The starting design was an 87-residue minibinder that sat with its strands against several loops and a short helical stretch of its target, a hydrolase from Methylococcales.

Target sequence: MLFRKNTDYQLSRLLLPLVVVLFSGCASTPEPKTSAVGSYNSASPTVDYALRLQGAPYRFGKDNPQEGFDCSGFVRHVYEHQGVHLPRTVAEMADALTPVPKNQAHPGDLVFFNTTGKPFSHVGIYVKDDKFVHAPSQRTGRVSVSSLKNSYWEKRFIAVRRP

Starting binder: MVLTELGFKFTEENLKGIENFLKEVAEGDFEEMFLGLDDENGNYLEIAYDRKKGTFELWLNNELKYEVDFETMKKSYEEAYEEYLKQ

Predicted complex (target, then binder):
């Protein structure tokens, strides 16, 4: 007896054939994952720097490129590079920053999630097009880009806050 | 078993978090998931699940300690809960 409630991972709300519709007949081959997102043109120097840190190791309790980053250590480091000093923990960042409606997120805004059962336990930096960059976990192991439309992150989303 | 061998001091809140995580693995369809826990001694435990491999990884203080299947993880949770109740 398997605990399969639904064999369909992505509810078919997203029709893969319609990806081609984004550009009628202009579908491109999937590119390697390596640096595709890092080539985004961003209007934000904060986001530009954050994207340059992709591949930096995840390490709990760390906040620098040499040793690695946890989620809030990454965000704090990126903003410190821009001359903005944020608190060290996710909860403190959330408490200190101005709420923003989800549909008004701008590049550089912070996106917050519940990954532990406690609210405000994970944080990343909004890039654009529902993408954010973060130091996600030991398992993932590195700073990377994820999507707010991914069902895992969508289910855990809490808030957007602006530094 | 693996959870009780970590030297991590579980609270009831931690154990409820693990129980909910196991239910989400069993009942859901996410390909990769993780849960982060801390204890009063400053330890950090990440429990990560990879559905393609069908295994949990237990990371303690940035070090991979165990990789186990669902049945082992479930039994280990039950053991950890029983040990908590004996306190």
């Amino acid at each position: 007896m398997l605990f399969r409630k639904n064999t369909d991972y992505q509810l078919s709300r997203l029709l893969l054939p319609l990806v081609v519709v984004l550009f009628s007949g202009c579908a491109s081959t999937p590119e390697p994952k390596t640096s595709a997102v890092g080539s985004y043109n961003s209007a934000s120097p904060t986001v530009d720097y954050a994207l340059r840190l992709q591949g930096a190791p995840y390490r709990f309790g760390k906040d620098n490129p040499q040793e690695g980053f946890d989620c809030s250590g990454f965000v704090r480091h990126v903003y410190e590079h821009q001359g903005v000093h944020l608190p060290r923990t996710v909860a403190e960042m959330a408490d200190a920053l101005t709420p923003v409606p989800k549909n008004q997120a701008h590049p550089g805004d912070l996106v917050f999630f519940n990954t532990t059962g406690k609210p405000f336990s994970h944080v990343g930096i909004y890039v654009k097009d529902d993408k954010f960059v973060h130091a996600p976990s030991q398992r993932t192991g590195r700073v990377s880009v994820s999507s707010l439309k991914n069902s895992y992150w969508e289910k855990r989303f809490i808030a957007v806050r602006r530094p | 078993m693996v959870l009780t061998e970590l030297g991590f001091k579980f609270t009831e809140e931690n154990l409820k978090g693990i129980e909910n995580f196991l239910k989400e693995v069993a009942e859901g369809d996410f390909e990769e998931m993780f849960l982060g826990l801390d204890d009063e001694n400053g330890n950090y435990l990440e429990i990560a699940y990879d559905r393609k491999k069908g295994t949990f990884e237990l990371w303690l203080n940035n070090e991979l300690k165990y990789e186990v299947d669902f049945e082992t993880m479930k039994k280990s949770y039950e053991e950890a809960y029983e040990e908590y109740l004996k306190q």

The binder's F34 nestled among target T115, S137, Y152 and W153, while its E46, D50 and E57 gathered around the target loop carrying Q138 and R139. All structures and binding effects described here were computed, not measured.

The first step, A26->E with E27->F, yielded a binder predicted to grip the target less firmly than the starting design. Neither position, both in the binder's second helix, had made steady contact, and the variant could not be placed reliably, so contacts did not explain the loss. The start remained the parent sequence, the best design so far and the basis for the next replacement.

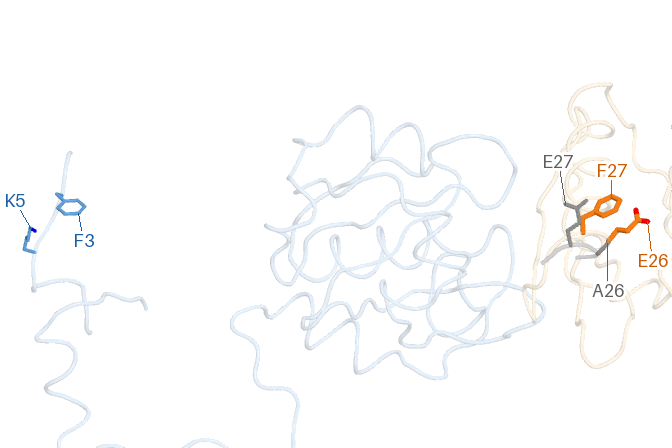
A26->E and E27->F near target F3 and K5, with old side chains gray, new ones orange and target residues blue. These views use one predicted model apiece and draw its polar contacts as dashes; the text counts only contacts that most of the models share.

In the variant with A26->M and E27->F, the predicted hold on the target was weaker. The binder shifted, its M26 only grazing target L2 and its F27 finding no steady partner, so the added hydrophobic surface apparently had little to bury against. Both replacements were dropped.

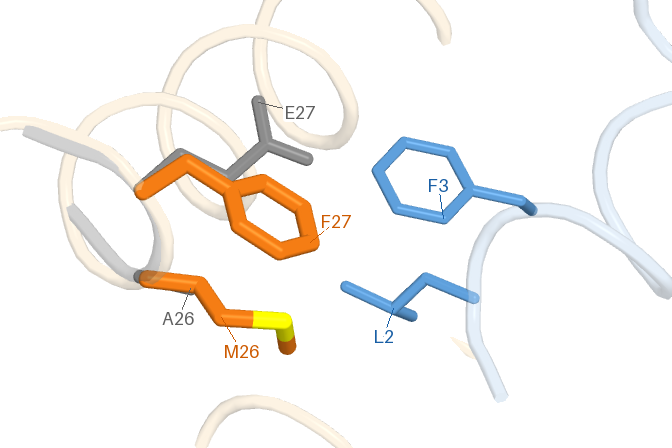
A26->M and E27->F with target L2 and F3.

Due to E27->W alone, the modelled interaction was undermined. Like the glutamate, the tryptophan made no lasting contact, and elsewhere binder E13 stopped resting against target K118. A large aromatic seemed to offer nothing here, and the parent sequence stayed.

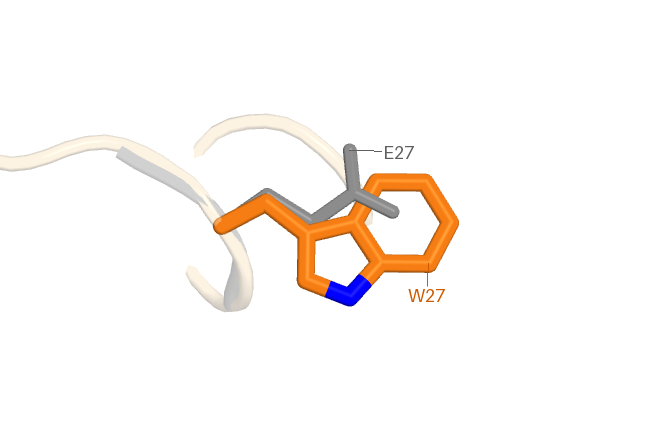
E27->W on the binder.

Combining A26->E with D38->E gave a binder expected to grip more firmly than the parent sequence. E26 still had no steady partner, but the longer E38, on the first strand, just reached target F60. Binder K53 also no longer sat near the like charge of target R139. Either effect might have helped, though neither replacement was isolated. Both were carried forward.

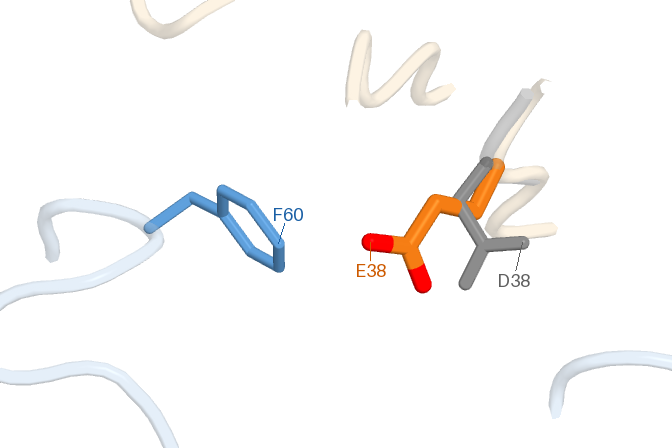
D38->E with target F60.

With E24->H and F30->L, the computed hold was far weaker, and the pair was discarded. On the second helix, E24 had formed salt bridges with target K155 and R156, while the loop residue F30 had leaned on target S151 and Y152. No dependable pose emerged. A mostly neutral histidine would sacrifice the charge pairing, a plausible cause, but the leucine's share could not be separated.

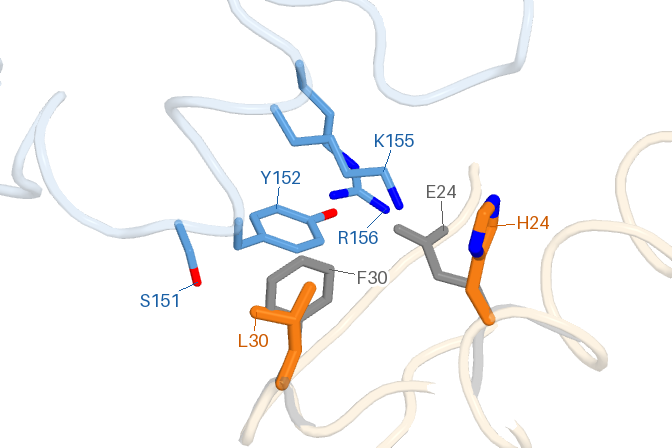
E24->H and F30->L with target S151, Y152, K155 and R156.

Making F34->Q and W59->H severely undermined the predicted interaction, leaving no trustworthy pose and the parent sequence in place. F34, on the first strand, had filled the space beside target Y152 and W153, and W59, on the third, had lain against target Q138. Swapping both for smaller, more polar residues probably gave up much buried surface.

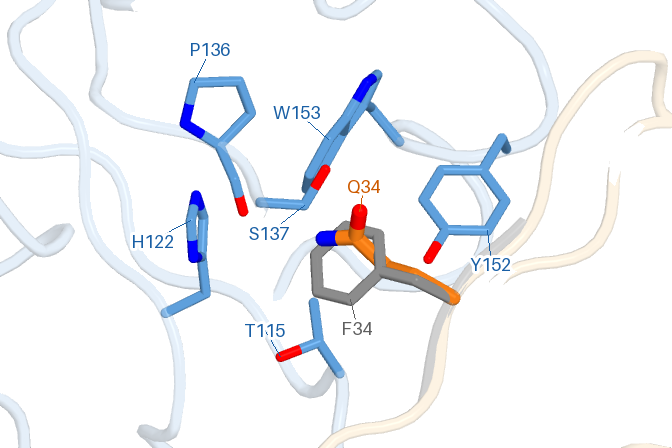
F34->Q with target T115, H122, P136, S137, Y152 and W153.

The next step, E26->A with N62->G, produced a binder predicted to grip far less firmly, and it was set aside. From a binder loop, N62 had touched target R59, F60 and Q138, hydrogen bonding to the F60 backbone and to Q138. The variant's placement was uncertain. Since the starting design had docked with A26, suspicion fell mainly on glycine, which removes the amide side chain and loosens a loop.

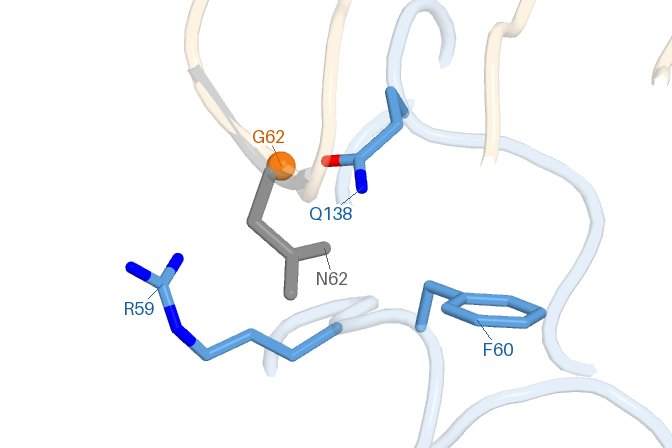
N62->G with target R59, F60 and Q138.

In the F34->W and N62->W variant, the modelled hold was much weaker, with no convincing pose. F34 had fitted between target loops and a helix, and N62 had made polar contacts with target F60 and Q138. Tryptophan may have been too bulky at either site, and neither replacement was kept.

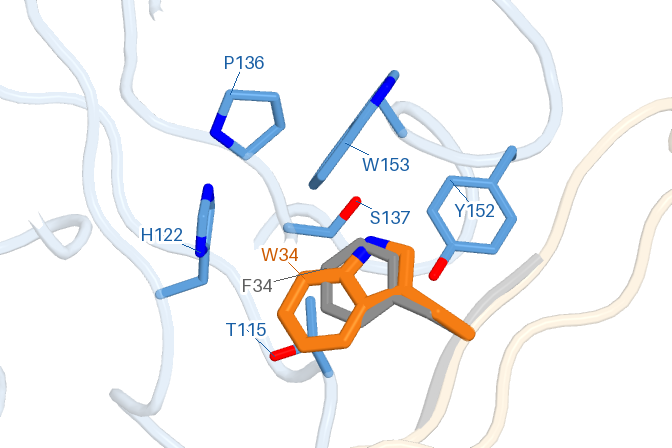
F34->W with target T115, H122, P136, S137, Y152 and W153.

Due to G17->A and E31->P, the predicted interaction was reinforced. Neither original residue had steady contact. Afterwards the pose shifted and A17 brushed target T116, while P31 remained without a partner. Alanine favors a helix more than glycine does, and proline restricts a loop, so the pair may have steadied the binder's second helix and the loop after it. Both entered the parent sequence.

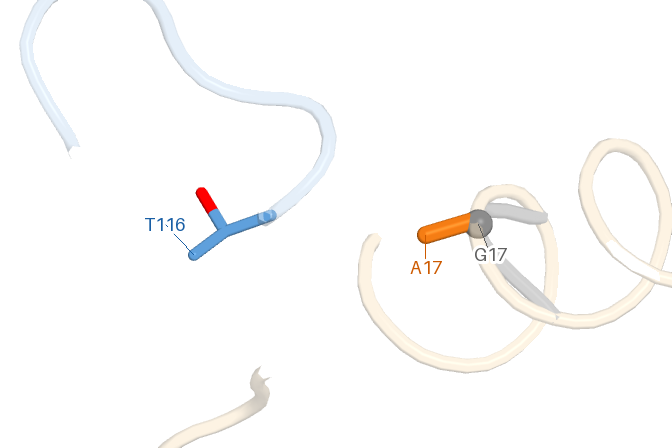
G17->A with target T116.

D50->K, on the second strand, yielded a binder expected to grip much less firmly. The aspartate had lain against target R139 and formed a salt bridge with it, whereas the lysine variant had no reliable placement. The likely reason was that charge reversal turned attraction into repulsion. D50 was retained.

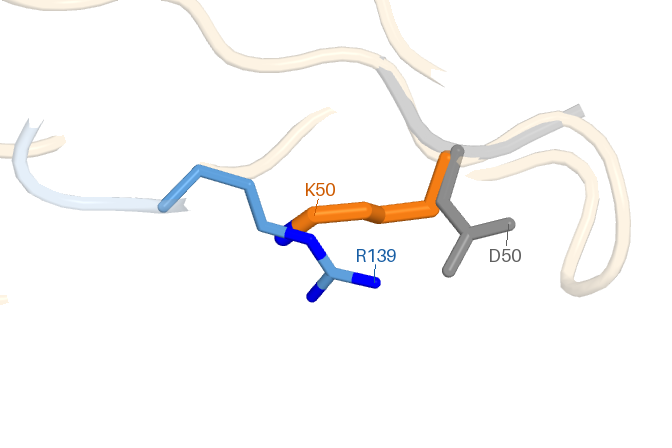
D50->K with target R139.

With F34->L and N62->H, the computed hold was far weaker and the pose unresolved, so the parent sequence stood. Leucine is hydrophobic but lacks the broad ring that had met target Y152 and W153, and histidine may not reproduce asparagine's hydrogen bond geometry. Either could have been responsible.

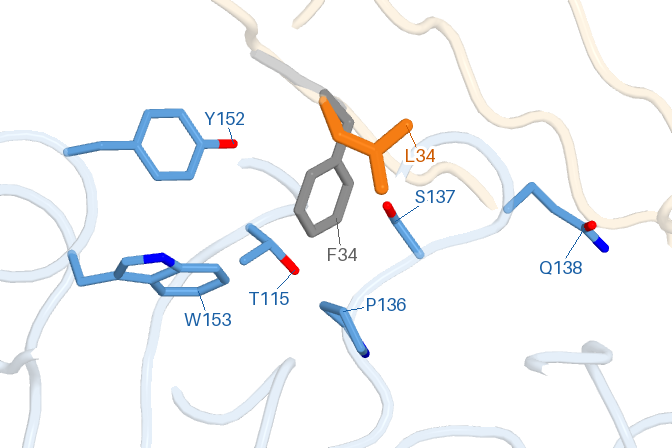
F34->L with target T115, P136, S137, Q138, Y152 and W153.

Together, M33->F and F34->E on the first strand greatly undermined the modelled interaction. In a shifted pose, E34 kept the backbone hydrogen bond to target Y152 and gained a hydrogen bond to target S137, but lost the packing against target T115, Y152 and W153. F33 only skimmed that tyrosine, where methionine had rested against it, and binder G36 lost a backbone hydrogen bond with target T115. The new polar contact apparently could not repay these losses, and both replacements were dropped.

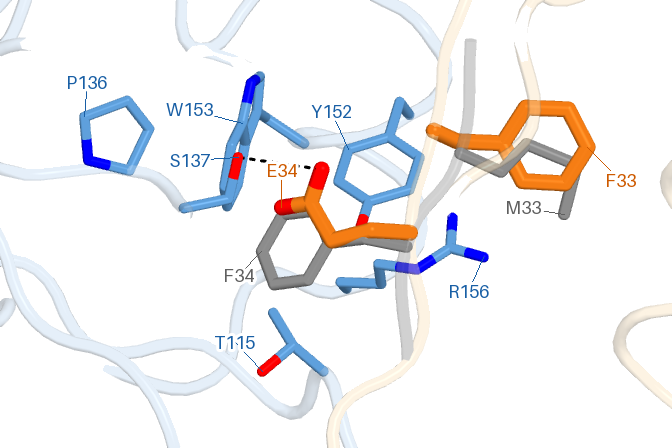
M33->F and F34->E with target T115, P136, S137, Y152, W153 and R156.

F30->I gave a binder predicted to grip far more firmly, and it became the parent sequence. This loop position kept its contacts with target S151 and Y152 but gave up target K155. The binder resettled, with new packing of its E24 against target K155, its Y44 against target Q138 and its W59 against target R139. The smaller, branched side chain probably allowed a closer fit across the interface.

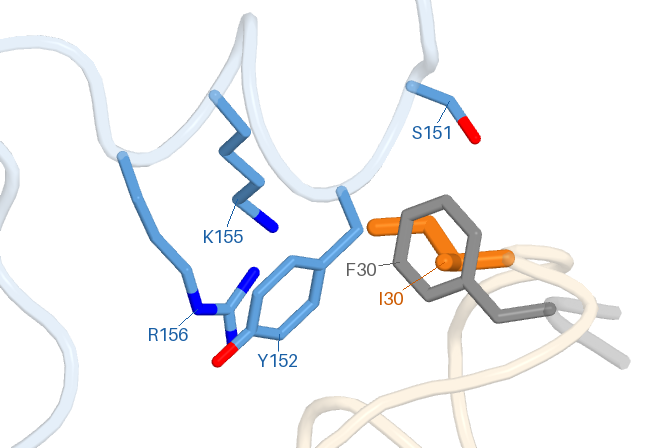
F30->I with target S151, Y152, K155 and R156.

In the L64->Q variant, the predicted hold was about unchanged. Neither side chain at this fourth-strand position engaged the target steadily, which may explain why polarity mattered little. The parent sequence kept L64.

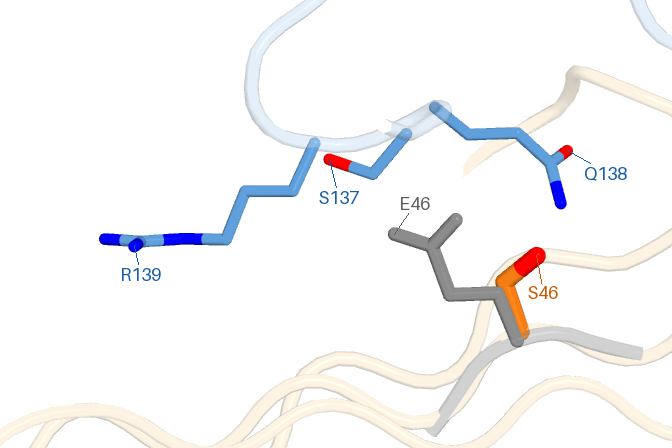
L64->Q with target R4 and K5.

Due to E46->S, the computed interaction was badly undermined, and the replacement was rejected. From the second strand, E46 had lain along target S137 and Q138 and hydrogen bonded to the backbone of target Q138 and R139. No clear pose emerged with serine, which was presumably too short to stand in for a carboxylate reaching those backbone amides.

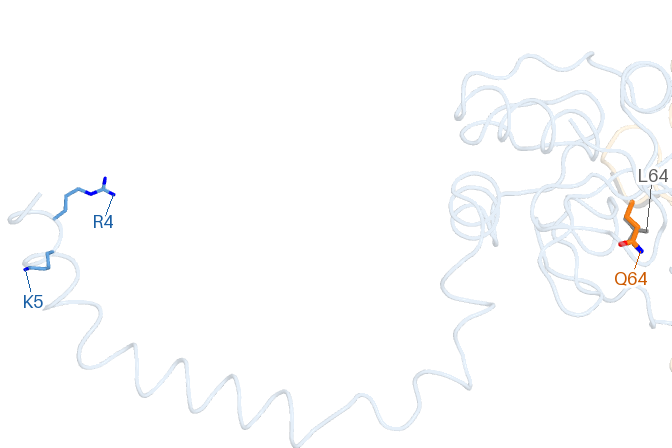
E46->S with target S137, Q138 and R139.

Pairing E24->L with E46->G yielded a binder modelled to grip far less firmly, without a credible pose, and neither replacement was kept. Leucine could not supply the salt bridges to target K155 and R156, and glycine had no side chain to offer the target's Q138 loop. The serine result suggested that losing E46 could suffice, leaving the cost at position 24 uncertain.

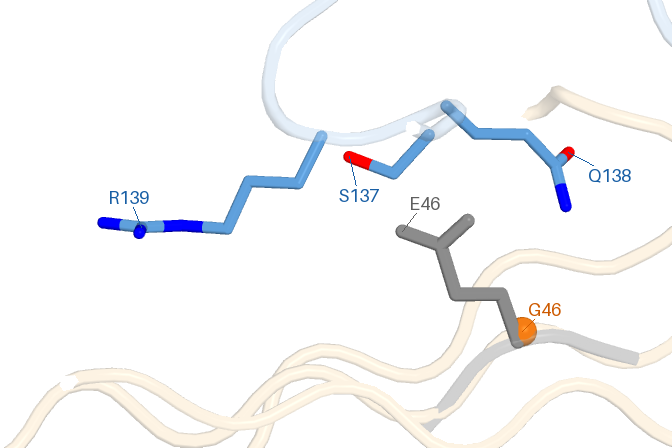
E46->G with target S137, Q138 and R139.

The best design overall carried G17->A, A26->E, F30->I, E31->P and D38->E. It was predicted to bind far better than the start, with a confidently modelled interface.

Final binder: MVLTELGFKFTEENLKAIENFLKEVEEGDIPEMFLGLEDENGNYLEIAYDRKKGTFELWLNNELKYEVDFETMKKSYEEAYEEYLKQ

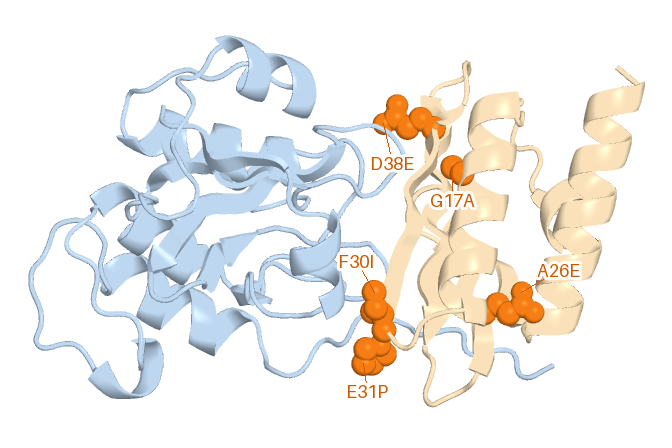
The final complex, with the target pale blue, the binder pale orange and side chains differing from the start as orange spheres.

For this target, the predictions favored a closely fitted hydrophobic patch: binder F34 against target Y152 and W153, flanked by M33 and a compact isoleucine at 30. They also favored acidic side chains, with binder E46 reaching the backbone of target Q138 and R139, and binder D50 and E57 pairing with that arginine. Support for binder E24 opposite target K155 and R156, and for binder W59 and N62 around target Q138, was less direct because those residues changed only in pairs, as did the possibly stabilizing A17 and P31. The predictions argued against a positive charge at binder position 50, a short side chain at 46, aromatics at 27 and, in every combination tried, giving up phenylalanine at 34.